# Fitting a nanobody around a phenylalanine

A phenylalanine sits on a helix of our target, a DUF5615 domain-containing protein from Desulfobacterales. Beside its greasy ring lies a glutamate, and nearby are aliphatic residues and a loop bearing a tyrosine. Our binder is a nanobody, numbered sequentially along its chain. Every structure and binding effect here is predicted by computer, and none is measured.

Target: MKLYLDEDISPKVSEILRKNGIDAVSAHEKGMLGASDEEQLTFAAAKERAMVTRNRDDFITLTVQAFEALRPHKGLIIVPHTISESDFGKLAALLTTYAKNHPRGLESYTIEFLSNKSNKVEL

Starting nanobody: EVQLVESGGGLVQTGDSLRLSCAASGSTSSILPMAWFRQAPGKQRELVARVSRSGSTGYADFAKVRFTISRDTAKQTVYLQMSSLRPEDTAVYYCAVLARSGLYWGQGTQVTVSS

Predicted structure:
């Protein structure tokens, strides 16, 4: 599974993910700082990446719009507010487990709310 | 929470027509966007057609001419009329609905088109 991390997620999380063998990039690393949410979602989809964000309502709205417009979309992962912005290790561990459980990625237009509990395997 | 039930699949011959139905049930007061996807053996699931909240329709390129999506909003039911069926249309057809809580899928209905 390939990930794109929104600008509100530290690039340290993407660095840890890559050390764990996960193909992850961040908005910081791709020169997307200042890009709109729609531009970032379009970029992620073009690169076959699921979007990872803390910005729930805006990206859910964009996902519905993409579905209705038949625009490409490779999934949306919402990071809950219960994971501190400074706890890079915890977020990276949760995303590592999730990505390893989904090696082929997400179905298009999937909206996943990342669990703060590590490890319920979704069937 | 939304439950979806597909019906109308079966074994047909090349050139035949088939109509799929998908009934949505569950607790929502809003009209939701709905779509048909299909998955052929060994392939990824692909979009076939969708209907928006406002009732506008859209199609994948392979479906534009031969398939028609429609919706009965009173019954929260979507239909896929398939005509001029070909062996490459053989797949499991899935209904999907996109709520703000996520993307919901039916269990699928098999369509098999023989030569």
């Amino acid at each position: 599974m390939k990930l794109y991390l929104d600008e509100d997620i530290s690039p340290k999380v993407s660095e840890i993910l890559r050390k764990n063998g996960i193909d992850a990039v961040s908005a910081h690393e791709k020169g997307m700082l200042g890009a709109s949410d729609e531009e970032q979602l379009t970029f992620a989809a073009a690169k076959e990446r699921a979007m990872v964000t803390r910005n729930r309502d805006d990206f859910i709205t964009l996902t519905v719009q993409a579905f209705e417009a038949l625009r490409p979309h490779k999934g949306l992962i919402i990071v809950p507010h219960t994971i501190s912005e400074s706890d890079f290790g915890k977020l990276a561990a949760l995303l590592t487990t999730y990505a390893k459980n989904h090696p082929r990625g997400l179905e298009s237009y999937t909206i996943e709310f990342l669990s703060n509990k590590s490890n319920k395997v979704e069937l | 929470e939304v439950q979806l039930v597909e019906s109308g699949g079966g074994l047909v011959q090349t050139g035949d027509s088939l109509r799929l139905s998908c009934a949505a049930s569950g607790s929502t007061s809003s009209i939701l966007p709905m779509a048909w996807f299909r998955q052929a053996p060994g392939k990824q699931r692909e979009l076939v057609a969708r209907v928006s909240r406002s009732g506008s329709t859209g199609y994948a390129d392979f479906a534009k001419v031969r398939f028609t999506i429609s919706r009965d909003t009173a019954k929260q039911t979507v239909y896929l009329q398939m005509s001029s069926l070909r062996p490459e249309d053989t797949a499991v057809y899935y209904c999907a609905v996109l709520a703000r809580s996520g993307l919901y899928w039916g269990q699928g209905t098999q369509v098999t088109v023989s030569s």

Initially, the binder's Pro33, Ala35, Phe37 and Leu98 surround that ring, target Phe67, while CDR2 meets target Glu68. Each mutant is built from, and compared with, the best design so far: the incumbent.

## 1. S52I, L98I, L103M

This mutant scores far below the starting design. In CDR2, Ser52 rests against target Glu68. In CDR3, Leu98 meets target Thr63, Val64, Phe67 and Ile111, and Leu103 meets Tyr109 and Thr110. The replacements are all hydrophobic, yet the mutant cannot be placed reliably, so shape may matter as much as greasiness.

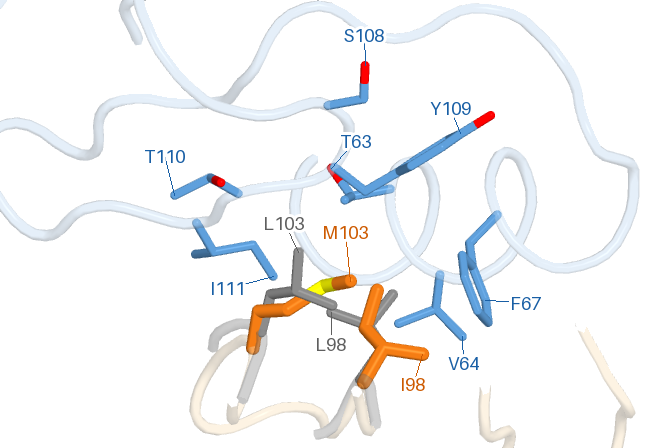
L98I and L103M near target Phe67, Tyr109 and Ile111, with old side chains gray, new ones orange and target residues blue. In every panel, a dashed line is a polar contact in that particular model; the text goes by what most predictions agree on, which may be fewer bonds.

## 2. S30G, P33F, A99R

The calculation strongly disfavors this trio. In CDR1, Ser30 makes no lasting contact, while Pro33 touches target Phe67 and Glu68. Ala99 in CDR3 only grazes target Ile111. With the mutant's position uncertain, contacts cannot identify a culprit.

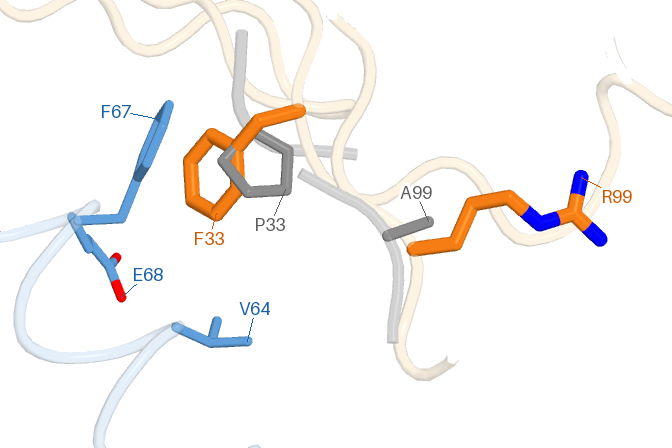
P33F and A99R near target Val64, Phe67 and Glu68.

## 3. S52D, R100E, L103F

Predicted affinity falls steeply, and no dependable complex emerges. Arg100 in CDR3 forms a salt bridge with target Asp57, hydrogen-bonds to Thr61 and leans on Ile60. Glutamate here would face a like charge, as would Asp52 beside target Glu68. Repulsion is plausible, though the larger ring at 103 may contribute.

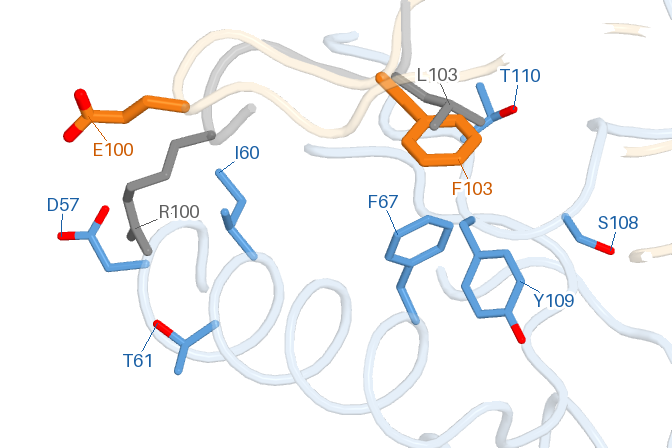
L103F and R100E near target Asp57, Ile60, Thr61 and Tyr109.

## 4. A99E, S101Y

This pair is predicted to be highly deleterious. Both small CDR3 residues sit at the margin, Ala99 brushing target Ile111 and Ser101 brushing Phe113. The enlarged loop has no settled placement, and the old contacts do not explain why.

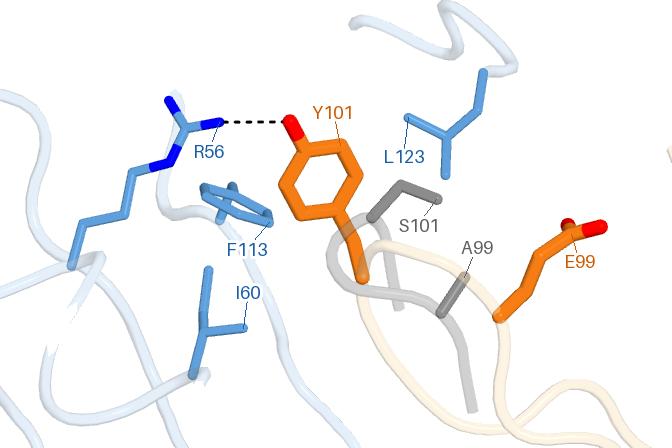
S101Y and A99E near target Arg56, Ile60 and Phe113.

## 5. P33F, L98R, S101Y

This mutant scores far above the starting design and becomes the incumbent, carrying all three mutations forward. Phe33 keeps proline's partners, target Phe67 and Glu68, but offers them a broad ring. Arg98 gives up leucine's contacts with Thr63, Val64 and Ile111, stays against Phe67, and hydrogen-bonds to the backbone of Tyr109. Arginine suits such a spot, with a long stem to cover a ring and a tip that donates hydrogen bonds. Tyr101 reaches target Ile60.

The framework joins in too: Phe37 meets target Tyr109, Gln44 hydrogen-bonds to Lys74, and Arg45 forms a salt bridge with Glu107. CDR2 loosens, as Arg50 leaves target Leu70, Ser52 leaves Glu68, and Arg53 loses its backbone hydrogen bond to Glu68.

Notice that P33F and S101Y each appeared in a disfavored mutant. L98R is the newcomer, but we never see it alone, so the credit belongs to the combination.

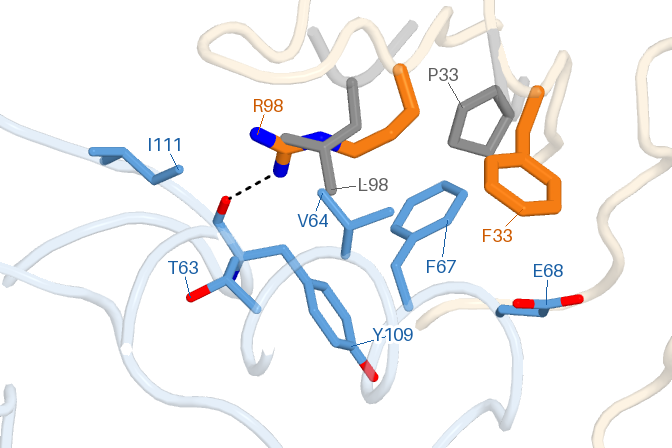
L98R and P33F near target Val64, Phe67, Glu68 and Tyr109.

## 6. R98W, L103I

Against the new incumbent, predicted affinity falls sharply. Tryptophan probably cannot reproduce Arg98's reach to the target Tyr109 backbone, and isoleucine moves the branch point of Leu103, which now touches Phe67 and Tyr109. The resulting complex is too uncertain to confirm either idea.

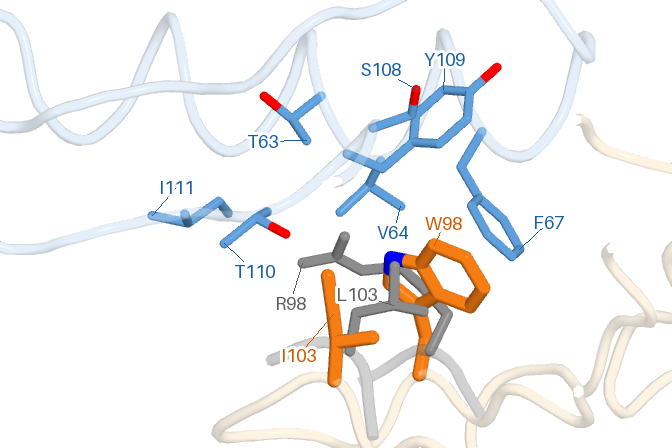
R98W and L103I overlaid on the incumbent's pose, near target Phe67 and Tyr109.

## 7. Y59R, R98S

These mutations are heavily disfavored by the calculation, leaving no clear binding mode. Tyr59 in CDR2 only skims target Leu70. Serine at 98 seems the likelier problem, being too short to span from target Phe67 to Tyr109.

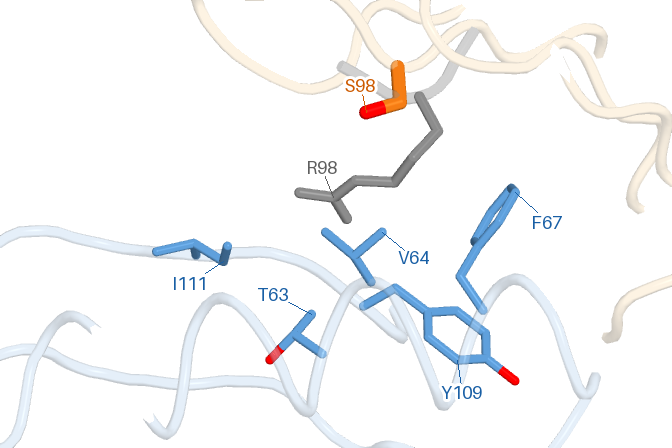
R98S overlaid on the incumbent's pose, near target Phe67 and Tyr109.

## 8. G58R, R100M, Y101H

The mutant scores far below the incumbent and cannot be positioned with confidence. Methionine cannot donate Arg100's hydrogen bond to target Thr61, and histidine offers Ile60 a smaller, more polar ring than Tyr101. Arginine also adds bulk where Gly58 in CDR2 grazes target Leu70. Any of these could matter.

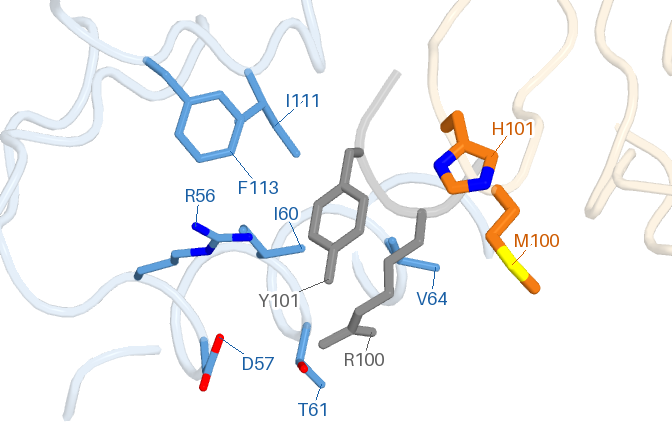
R100M and Y101H overlaid on the incumbent's pose, near target Ile60 and Thr61.

## 9. F33N, R50Q, Y101F

A large fall in predicted affinity follows, with no trustworthy pose. Phe33 and Arg50 both lie against target Phe67 and Glu68, and Arg50 hydrogen-bonds to the Glu68 backbone. Smaller, neutral amides probably cover this patch poorly. The loss of Tyr101's hydroxyl cannot be judged separately.

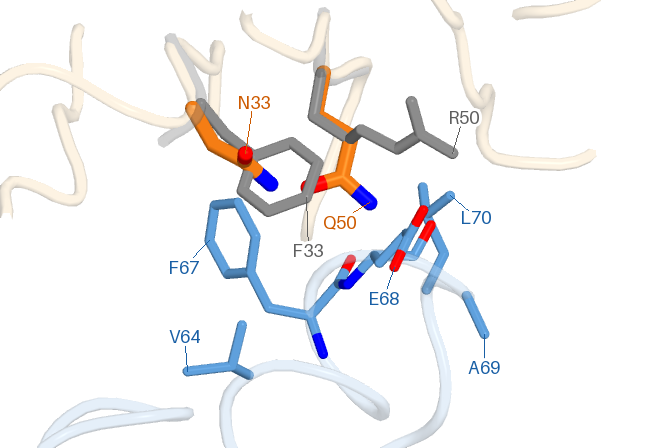
R50Q and F33N overlaid on the incumbent's pose, near target Phe67 and Glu68.

## 10. F33A, R50K, R100G

This set is predicted to be severely deleterious, and its placement is unresolved. Lysine preserves the charge at 50 but lacks arginine's flat tip. Alanine removes the ring beside target Phe67, and glycine removes the side chain serving Ile60 and Thr61, so too much changes to assess lysine itself.

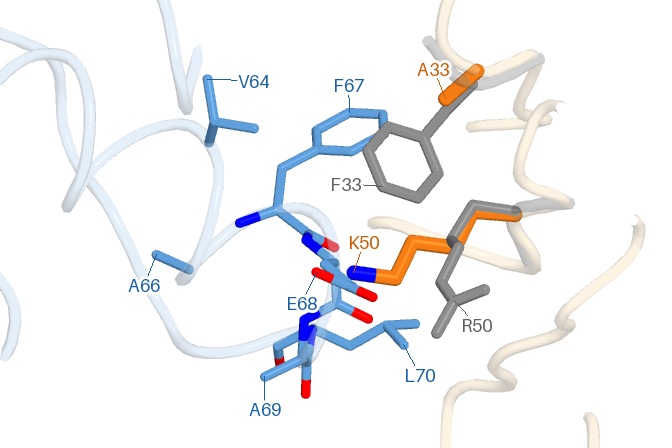
R50K and F33A overlaid on the incumbent's pose, near target Phe67 and Glu68.

## 11. F33S, R50L

The calculation strongly disfavors this pair and finds no convincing arrangement. Serine offers target Phe67 little surface, and leucine's side chain cannot hydrogen-bond to the Glu68 backbone. With CDR3 untouched, we can infer that at least one of Phe33 and Arg50 matters.

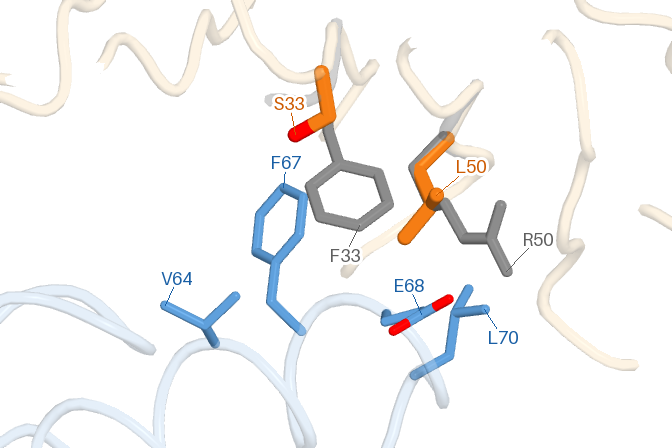
R50L and F33S overlaid on the incumbent's pose, near target Phe67 and Glu68.

## 12. L32F, R98T, L103F

Predicted affinity falls a long way, and the pose is doubtful. Leu32 in CDR1 only brushes target Val64. Threonine, like serine and tryptophan, lacks Arg98's long, flexible reach to the Tyr109 backbone, while phenylalanine at 103 may crowd the same target residue.

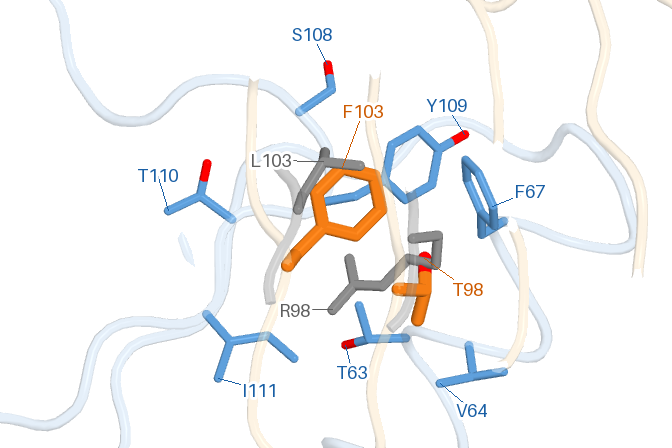
L103F and R98T near target Phe67, Tyr109 and Ile111.

## 13. A35G, A99E

This pair is predicted to be beneficial, and both mutations pass into a new incumbent. Gly35 in CDR1 gives up alanine's contact with target Phe67. Glu99 just grazes target Val64, where alanine had no lasting partner. These contacts do not explain the gain, although removing a methyl group might let the target's ring settle better. A99E was disfavored alongside S101Y in mutant 4, so the surrounding sequence appears to matter.

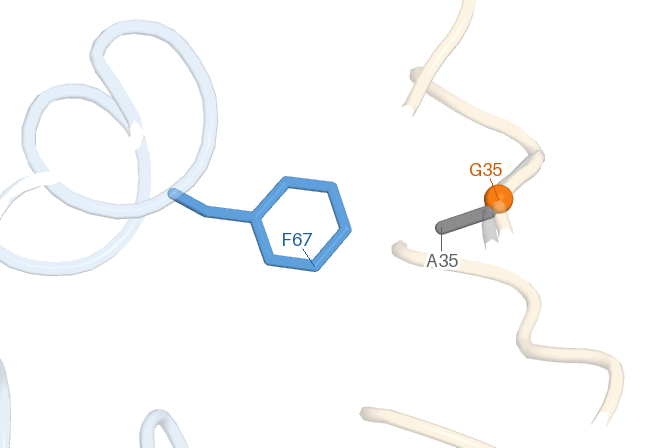
A35G beside target Phe67.

## 14. Y101L, L103Y

The mutant scores far below this incumbent, with no reliable fit. Tyr101 now lies against both target Ile60 and Phe113, a span that leucine may not cover. At 103, tyrosine puts a bulky ring where leucine meets target Tyr109.

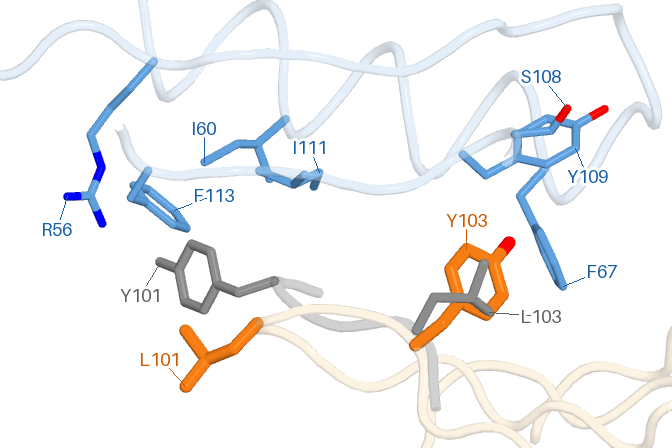
Y101L and L103Y overlaid on the incumbent's pose, near target Ile60, Tyr109 and Phe113.

## 15. F33Y, R50S, Y101L

These changes are predicted to be very deleterious, and the binding mode is undefined. Tyrosine keeps a ring at 33, but Ser50 probably falls short of the target Glu68 backbone, and Leu101 again removes the ring beside Ile60 and Phe113. We cannot tell whether Tyr33 alone would be tolerated.

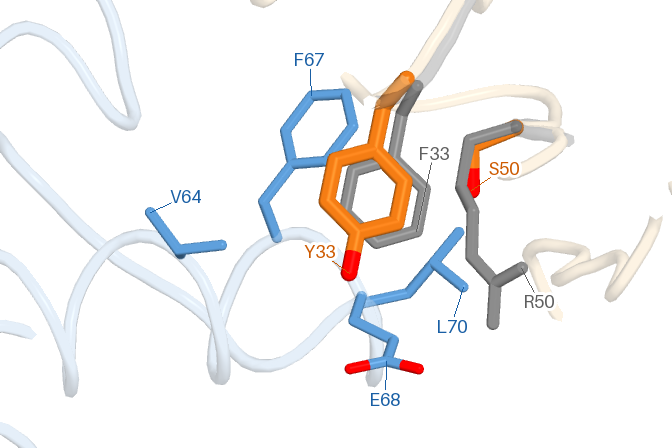
F33Y and R50S overlaid on the incumbent's pose, near target Phe67 and Glu68.

## 16. G58V, L103Y

Predicted affinity falls markedly, by a wide margin, and the complex is uncertain. Valine adds bulk at Gly58, near target Leu70, and may strain the backbone. Tyrosine again replaces Leu103 against target Tyr109. Every mutant altering Leu103 is disfavored, though none alters it alone.

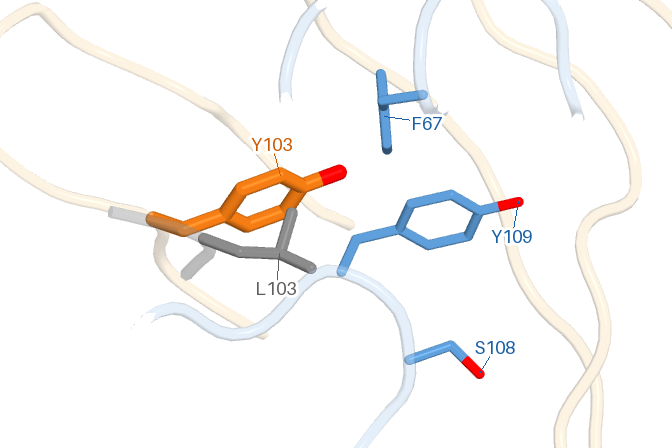
L103Y overlaid on the incumbent's pose, near target Phe67, Ser108 and Tyr109.

## What this target wants

The best design is mutant 13, carrying P33F, A35G, L98R, A99E and S101Y. It scores far above the start, and its interface is predicted with confidence.

Final nanobody: EVQLVESGGGLVQTGDSLRLSCAASGSTSSILFMGWFRQAPGKQRELVARVSRSGSTGYADFAKVRFTISRDTAKQTVYLQMSSLRPEDTAVYYCAVRERYGLYWGQGTQVTVSS

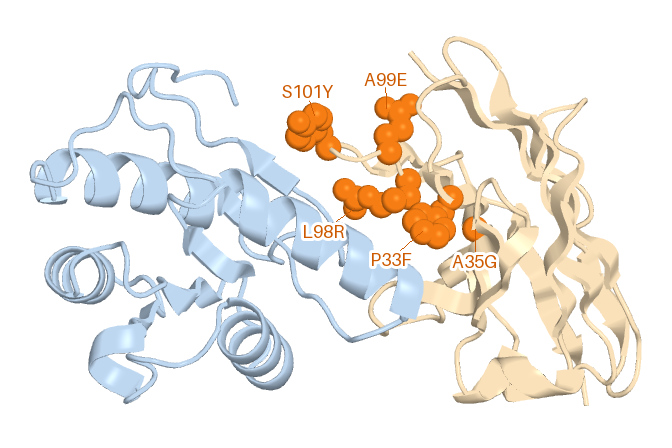
The final complex, with the target pale blue, the binder pale orange and side chains that differ from the start as orange spheres.

The predictions favor surrounding target Phe67 with rings and long side chains: the binder's Phe33, Phe37, Leu47, Arg50 and Arg98. Those arginines also hydrogen-bond to the target's backbone, Arg50 at Glu68 and Arg98 at Tyr109.

On one flank, they favor Arg100 against target Ile60 and Thr61, and tyrosine at 101 across Ile60 and Phe113. On the other, Leu103 meets target Tyr109, while framework Gln44 bonds to Lys74, and Arg45 and Trp105 engage Glu107. Gly35 and Glu99 are favored together, for unclear reasons.

The calculations disfavor mutants that shorten the arginines at 50, 98 or 100, remove the rings at 33 or 101, enlarge Gly58 or Leu103, or put acids opposite target Asp57 and Glu68. Since mutations always arrive in groups, these are predicted preferences of combinations, and a residue disfavored in one setting may be favored in another.